# A nanobody against a Cereibacter DUF2190 protein

The starting design is a 124-residue nanobody that sits against strands and neighbouring loops of its target, a DUF2190 family protein from Cereibacter. All structures and binding effects described here are computed, and none has been measured.

Target sequence: MAETFRNARLAPLPSIGTAGFGTVYTCPAGKTAVILSAQVANVEAAQVGVSLRWTDASVGGAVTYLTDEVQVPAAAALNPLAGKLVLEAGDTLEAGQEGSPLAALNLSVSVLELDNA

Starting nanobody: DVQLVESGGGLVQPGGSLRLSCAYSGSLSNFRQLDWYRQAPGKERELVAGIRRSKNRPADSTNYADSVKGRFTISRDSAKNTVYLQMNSLKPEDTAVYYCNALVLVGLRGNYYWGQGTQVTVSS

The predicted pose of the binder on its target:
């Protein structure tokens, strides 16, 4: 089983209310992905909410929220994952910001990809 | 008792107006997002307009497809459990079946619900 470390970024996060969720990472066909870390940074002077979710491709795109409008303080950062997140082939990690100012949040993600047997 | 019911479709001349209603059951009253989609014959379903609620701010956020901006307005009346799509300056290319779609979170799980659709026909 081959192992590959990847990173992914979405900077700035889209405003969900006007642009919908942005896709941060899609687990490739034939692989399993482990999200090792995620960090959301607020580069603006006002508090802004972050929503982070993943989709399960095997169950018709059902979504599970990791955060739902969690407030990120001005000039602060947070890690929205309590631990590691496993994504199977076709699953996506999605994110966006809630509220103003726009273009306030940057997301960085570290991923380990494993080839399926 | 989970229902979304669209109404208000019909036949209208180009330049005319219609108001679509999406009535939702009380169990959907806490929806996070409610969207209008449309599907013309032989085409894929496309997003028309959406309304998104905030847990932390009083005002809803709205979005529109470029093809309808300035002509369509989405709005919410929580007292009537209804979301409206006001469609002005209608064109033949707006002819489609219009569907409403609601996202409701139970805990951190998101569930999508679809209505059965209402036909809008714009022809001279």
């Amino acid at each position: 089983m081959a192992e590959t470390f990847r990173n992914a970024r979405l900077a700035p996060l889209p405003s969900i209310g006007t642009a919908g969720f942005g896709t941060v990472y899609t687990c490739p066909a034939g692989k399993t992905a482990v999200i090792l870390s995620a960090q959301v940074a607020n580069v603006e002077a006002a508090q802004v909410g972050v929503s982070l979710r993943w989709t399960d491709a095997s169950v018709g795109g059902a979504v599970t929220y990791l955060t739902d409008e969690v407030q990120v303080p001005a000039a602060a950062a947070l890690n929205p994952l309590a631990g590691k997140l496993v994504l199977e082939a076709g699953d996506t990690l999605e994110a966006g910001q809630e509220g103003s100012p726009l273009a306030a949040l940057n997301l960085s993600v570290s991923v380990l990809e494993l080839d399926n047997a | 008792d989970v229902q979304l019911v669209e109404s208000g479709g019909g036949l209208v001349q180009p330049g005319g107006s219609l108001r679509l209603s999406c009535a939702y059951s009380g169990s959907l009253s806490n929806f996070r997002q409610l969207d209008w989609y449309r599907q013309a014959p032989g085409k894929e379903r496309e997003l028309v307009a959406g309304i998104r609620r905030s847990k932390n701010r009083p005002a809803d956020s709205t979005n529109y497809a470029d093809s309808v901006k300035g002509r369509f307005t989405i709005s919410r009346d929580s007292a009537k459990n209804t979301v409206y799509l006001q469609m002005n300056s209608l064109k033949p290319e707006d002819t489609a079946v219009y569907y409403c779609n609601a996202l409701v979170l139970v805990g951190l799980r998101g569930n999508y619900y679809w209505g059965q659709g209402t036909q809008v026909t714009v022809s001279s």

Residues are numbered sequentially along each chain, not by an antibody scheme. The binder's CDR3 runs beside a target strand, with L108 and G110 making main-chain hydrogen bonds to target Y65 and V63. Binder L105 rests against target Y65 and D68, while binder Y112 meets target V63 and R53.

Nearby, the target presents an acidic patch of D68, E69 and E98, which the binder engages through R32 in CDR1 and R52, S54, K55 and N56 in CDR2. Framework residues S61 and N63 lean on a target loop at G17 and T18. This design is the first baseline, and each candidate is built from and compared with the baseline of the moment.

## 1. L103→V

The L103→V variant is predicted to bind the target less avidly than the baseline. Leucine at this CDR3 position only grazes target R53, V63 and Y65, yet with valine the binder cannot be placed reliably. The leucine may help shape the loop in a way that a shorter, β-branched side chain cannot. L103 stays.

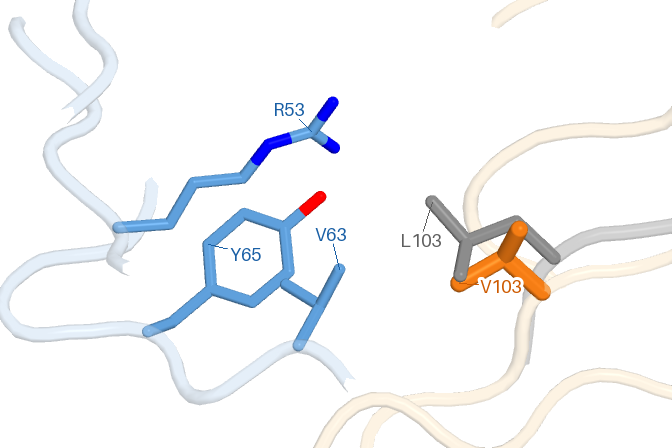
L103→V beside target R53, V63 and Y65, with the old side chain in gray, the new one in orange and target residues in blue. Here and below, any dashes link polar atoms that lie close in one sampled model; the description keeps to bonds found in a majority of the models.

## 2. R109→Q

For binding to the target, R109→Q is predicted to be beneficial. The CDR3 arginine makes only glancing contact with target A62 and V63, whereas glutamine hydrogen-bonds to target T64 and the main chain of V63. Its neutral amide can both donate and accept hydrogen bonds, which probably suits this strand. The candidate becomes the baseline.

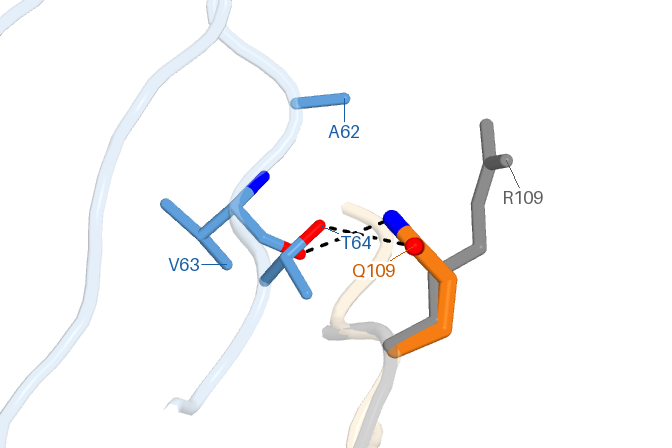
R109→Q with target A62, V63 and T64.

## 3. S54→A

S54→A probably makes a worse binder, according to the prediction. Alanine lacks the hydroxyl through which this CDR2 serine bonds to target E69, and binder N56 also loses a hydrogen bond to that glutamate. Binder R57 gains a salt bridge to target E69 and contact with E98, and binder R32 settles against target D68, but these apparently do not make up for the disturbed network. Serine is kept.

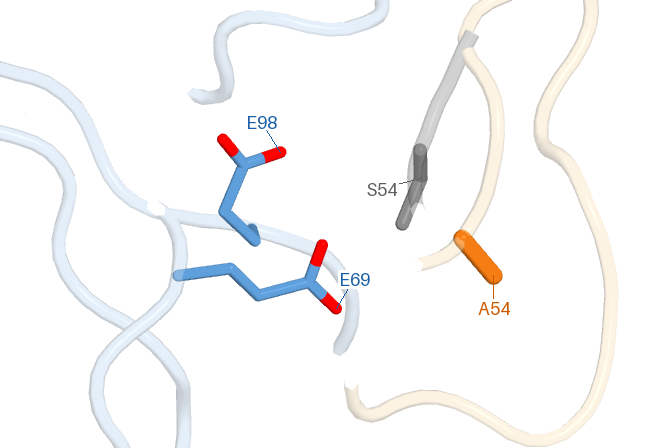
S54→A with target E69 and E98.

## 4. L105→W

In this binder, L105→W sharply reduces predicted binding. The CDR3 leucine lies against target Y65, and with tryptophan in its place no dependable binding arrangement emerges. A plausible reading is that the rigid indole is too bulky for the space beside the tyrosine. The baseline is unchanged.

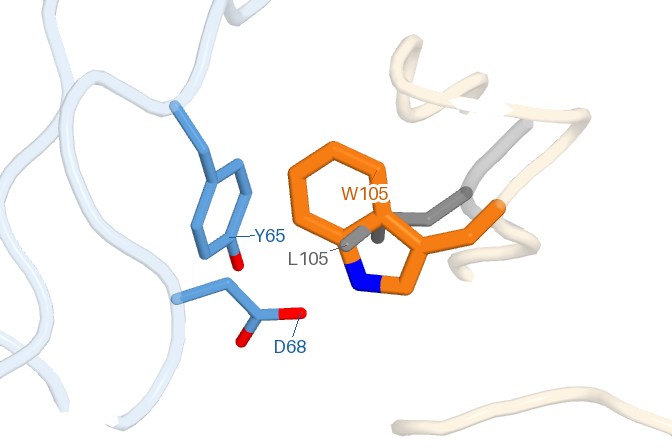
L105→W laid onto the baseline's pose, with target Y65 and D68.

## 5. K55→E

Carrying K55→E, the binder is expected to form a weaker interaction with the target than the baseline does. The CDR2 lysine lies along target D68 and E69, with a salt bridge to D68 and main-chain hydrogen bonding involving both. Glutamate holds no lasting contact, presumably because the acidic patch repels it. A new salt bridge from binder R57 to target E69 does not rescue the candidate, and lysine remains.

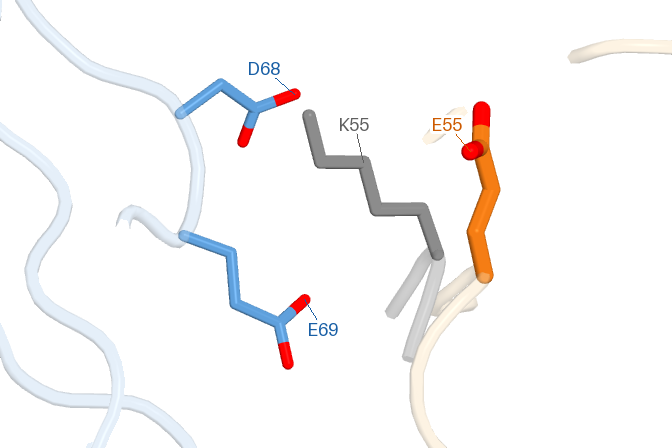
K55→E with target D68 and E69.

## 6. G110→E

G110→E appears detrimental to modelled binding. Glutamate preserves the main-chain bond from CDR3 to target V63, and adds a salt bridge to target R53, a hydrogen bond to Y65 and close contact with V63 and Y65. Next door, however, binder Q109 loses its hydrogen bonds to target V63 and T64. That loss, perhaps with strain from replacing a flexible glycine, seems to outweigh the gains. Glycine is retained.

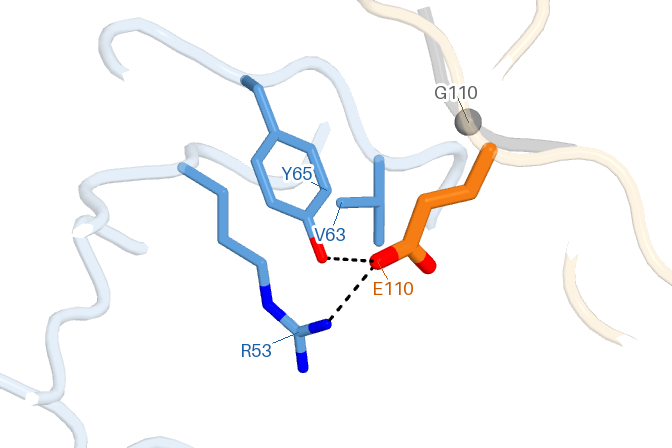
G110→E with target R53, V63 and Y65.

## 7. L103→F

The L103→F variant is predicted to bind far less avidly than the baseline. Leucine's light contact with target R53, V63 and Y65 gives way to a complex of uncertain geometry. Since both the smaller valine and the larger phenylalanine fare poorly, this position seems to need leucine's particular shape as well as its hydrophobicity. The substitution is dropped.

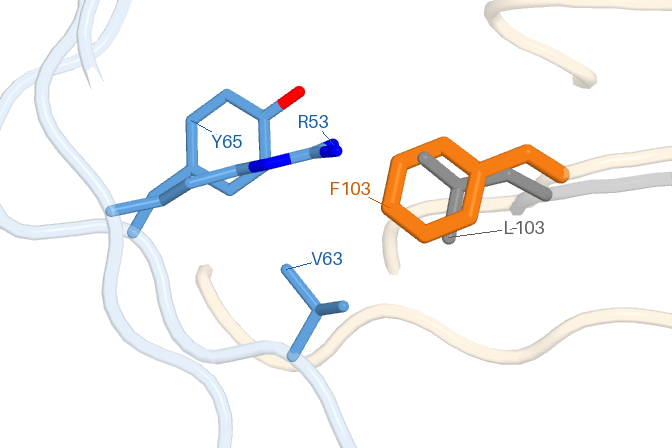
L103→F with target R53, V63 and Y65.

## 8. R52→Q

For predicted binding, R52→Q is very harmful. In the current baseline this CDR2 arginine rests on target G17, while glutamine rests on the adjacent I16 instead. So small a shift does not explain so large a loss, although the smaller side chain may cover the target loop less well. The baseline keeps its arginine.

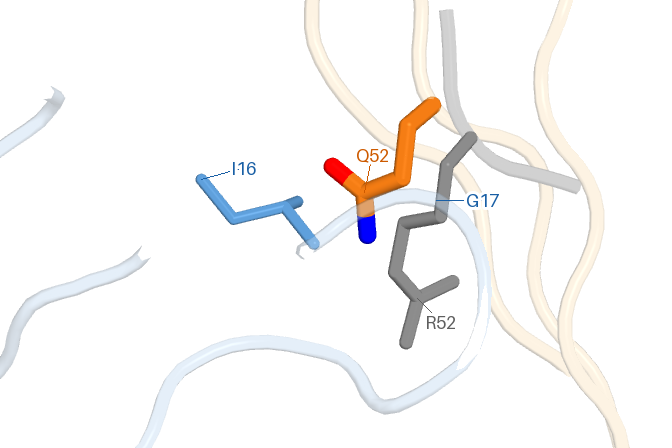
R52→Q with target I16 and G17.

## 9. Y112→W

Y112→W is expected to make a much worse binder. The CDR3 tyrosine sits against target V63, whereas tryptophan merely brushes target R53, G60, G61 and V63. Binder L103 gains contact with target Y65, but binder R52 leaves target G17. Changes in both CDR3 and CDR2 suggest that the larger ring seats poorly and shifts the binder. Tyrosine stays.

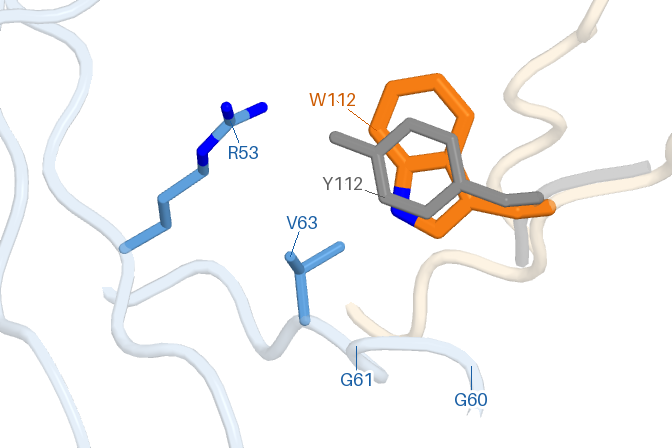
Y112→W with target R53, G60, G61 and V63.

## 10. L105→Y

In this binder, L105→Y greatly reduces computed binding. Where leucine makes a defined contact with target Y65, the tyrosine variant has no trustworthy placement. Aromatic rings can stack, but this result and the one for tryptophan suggest that the site lacks the room or geometry for it. The candidate is set aside.

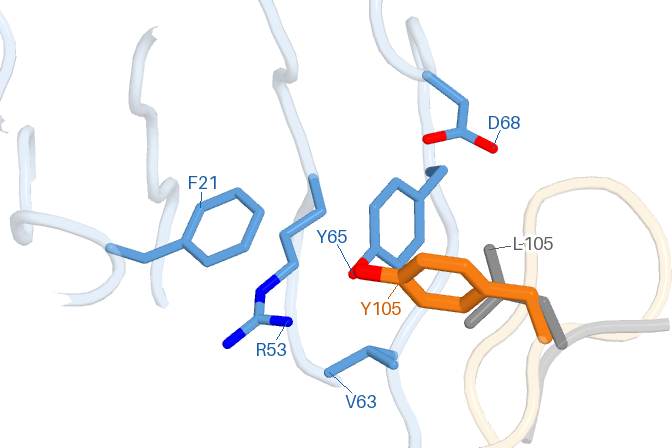
L105→Y laid onto the baseline's pose, with target F21, R53, V63, Y65 and D68.

## 11. Q109→W

Carrying Q109→W, the binder forms a predicted interaction much weaker than that of the baseline. Glutamine's hydrogen bonds to target T64 and the V63 main chain disappear, and tryptophan only skims V63. Binder R52 picks up contact with target F21, to little apparent benefit. As with the original arginine, size seems a poor substitute for a well-placed amide, and Q109 is kept.

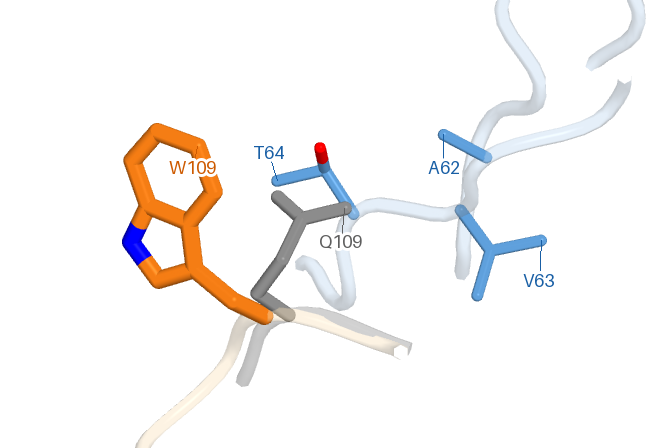
Q109→W with target A62, V63 and T64.

## 12. G110→L

G110→L appears severely detrimental to predicted binding. Glycine pairs its main chain with that of target V63, but with leucine the binder's position on the target is unresolved. A charged and a hydrophobic replacement have now both lost ground, which suggests that the loop depends on glycine's small size or conformational freedom. The baseline stands.

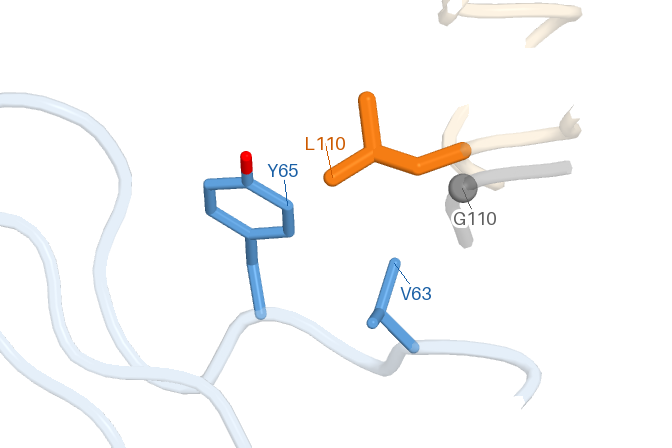
G110→L laid onto the baseline's pose, with target V63 and Y65.

## 13. L108→N

The L108→N variant is expected to bind about as well as the baseline. Like leucine, asparagine at this CDR3 position lies against target Y65 and pairs with its main chain, although binder Q109 loses its bond to target V63. The position probably contributes mostly through its backbone, which would explain why a polar side chain of similar size is tolerated. The substitution is not carried forward.

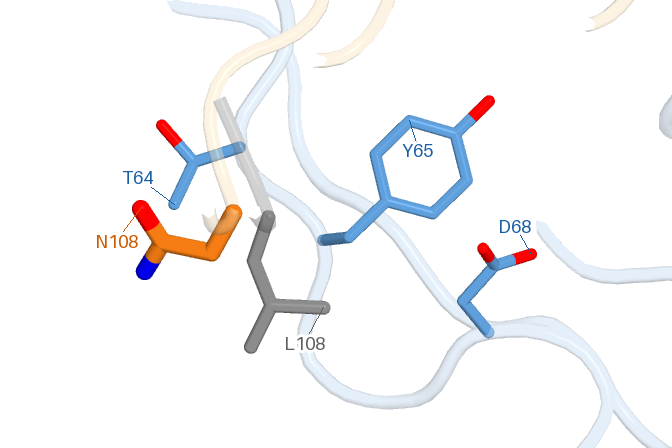
L108→N with target T64, Y65 and D68.

## 14. L105→I

For binding to the target, L105→I is computed to be beneficial. Both isomers rest against target Y65, so the contacts do not explain the gain. Isoleucine's β-branch may steady the loop or fit the ring more closely, without the bulk of the aromatic replacements. I105 joins Q109 in the baseline.

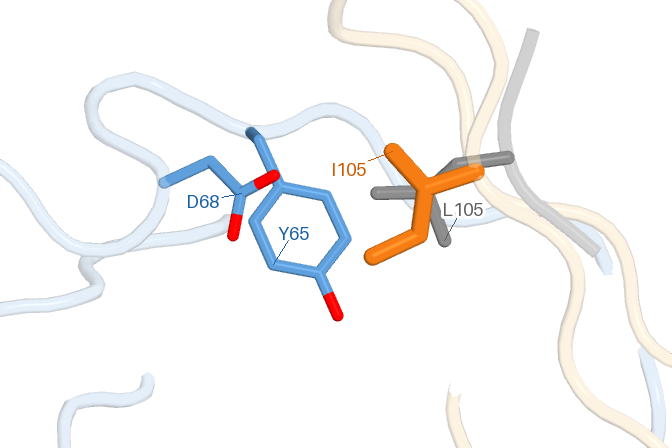
L105→I with target Y65 and D68.

## 15. Q109→E

The prediction marks Q109→E as a probable loss for binding. Glutamine hydrogen-bonds to the main chain of target V63 in this baseline, while glutamate makes only faint contact with target A62 and V63. Binder L108 also stops resting against target Y65. Glutamate has nearly glutamine's shape, so the likely cause is its charge or its lack of a side-chain hydrogen-bond donor. Glutamine remains.

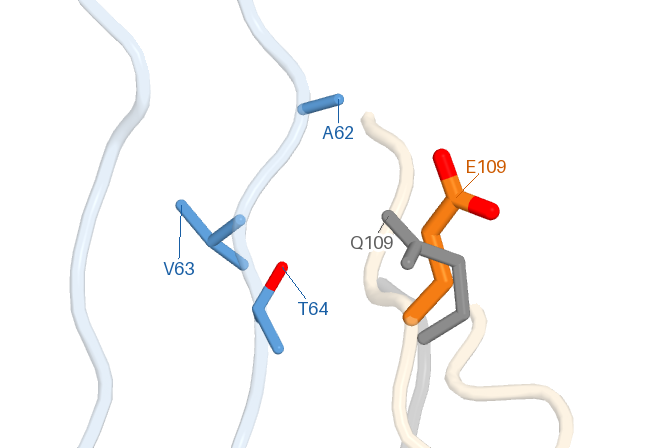
Q109→E with target A62, V63 and T64.

## 16. R52→Y

R52→Y appears beneficial to modelled binding. Where arginine contacts target G17, tyrosine covers both I16 and G17 and hydrogen-bonds to target E69. Other CDR2 residues also engage target E98: S54 touches it and forms a hydrogen bond, and R57 lies against it. Taken with the glutamine result, this suggests that the position needs reach and a broad surface more than a positive charge. The substitution is adopted.

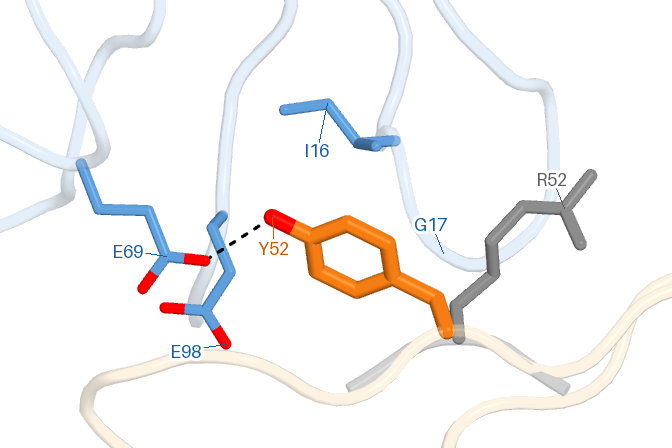
R52→Y with target I16, G17, E69 and E98.

## The resulting design and the target's preferences

The best design is R52→Y + L105→I + R109→Q. It is predicted to bind far better than the starting nanobody, and its interface is modelled with confidence.

Final nanobody: DVQLVESGGGLVQPGGSLRLSCAYSGSLSNFRQLDWYRQAPGKERELVAGIYRSKNRPADSTNYADSVKGRFTISRDSAKNTVYLQMNSLKPEDTAVYYCNALVIVGLQGNYYWGQGTQVTVSS

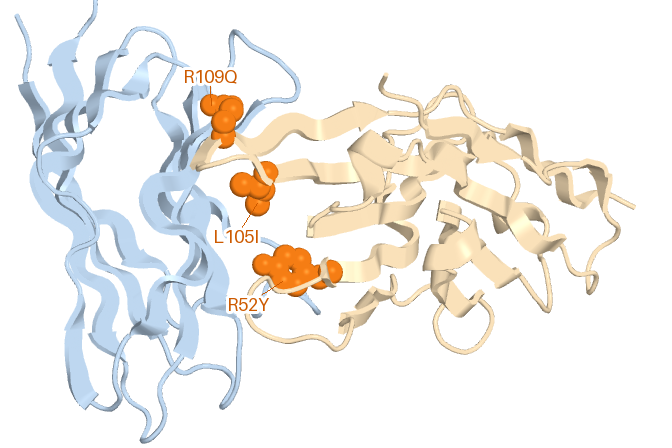
The whole final complex, with the target in pale blue, the binder in pale orange and the side chains of R52→Y + L105→I + R109→Q as orange spheres.

Along the target's G61 to Y65 stretch, the predictions favor a CDR3 that pairs main chain with main chain, through binder positions 108, 110 and 112. Position 108 accepts leucine or asparagine, while 110 does best as glycine and 112 as tyrosine. A neutral amide at binder 109 supplies hydrogen bonds to target V63 and T64. Beside target Y65, the preferred binder residues are aliphatic, with isoleucine at 105 and leucine at 103.

At the acidic patch, the predictions favor hydrogen-bond donors and well-placed positive charge, including serine at binder 54 and lysine at 55. Tyrosine at binder 52 spans the gap between this patch and the target's I16 and G17. Binder R32, N56 and R57 also engage the acids in the final model, though no substitution tests their importance.

The predictions argue against aromatic bulk at binder 103 and 105, tryptophan at 109 or 112, glutamate at 55, 109 or 110, and leucine at 110. They also disfavor trimming 52 to glutamine, 54 to alanine or 103 to valine. Overall, they favor side chains that improve the local fit while leaving the strand pairing and the polar network around target E69 intact.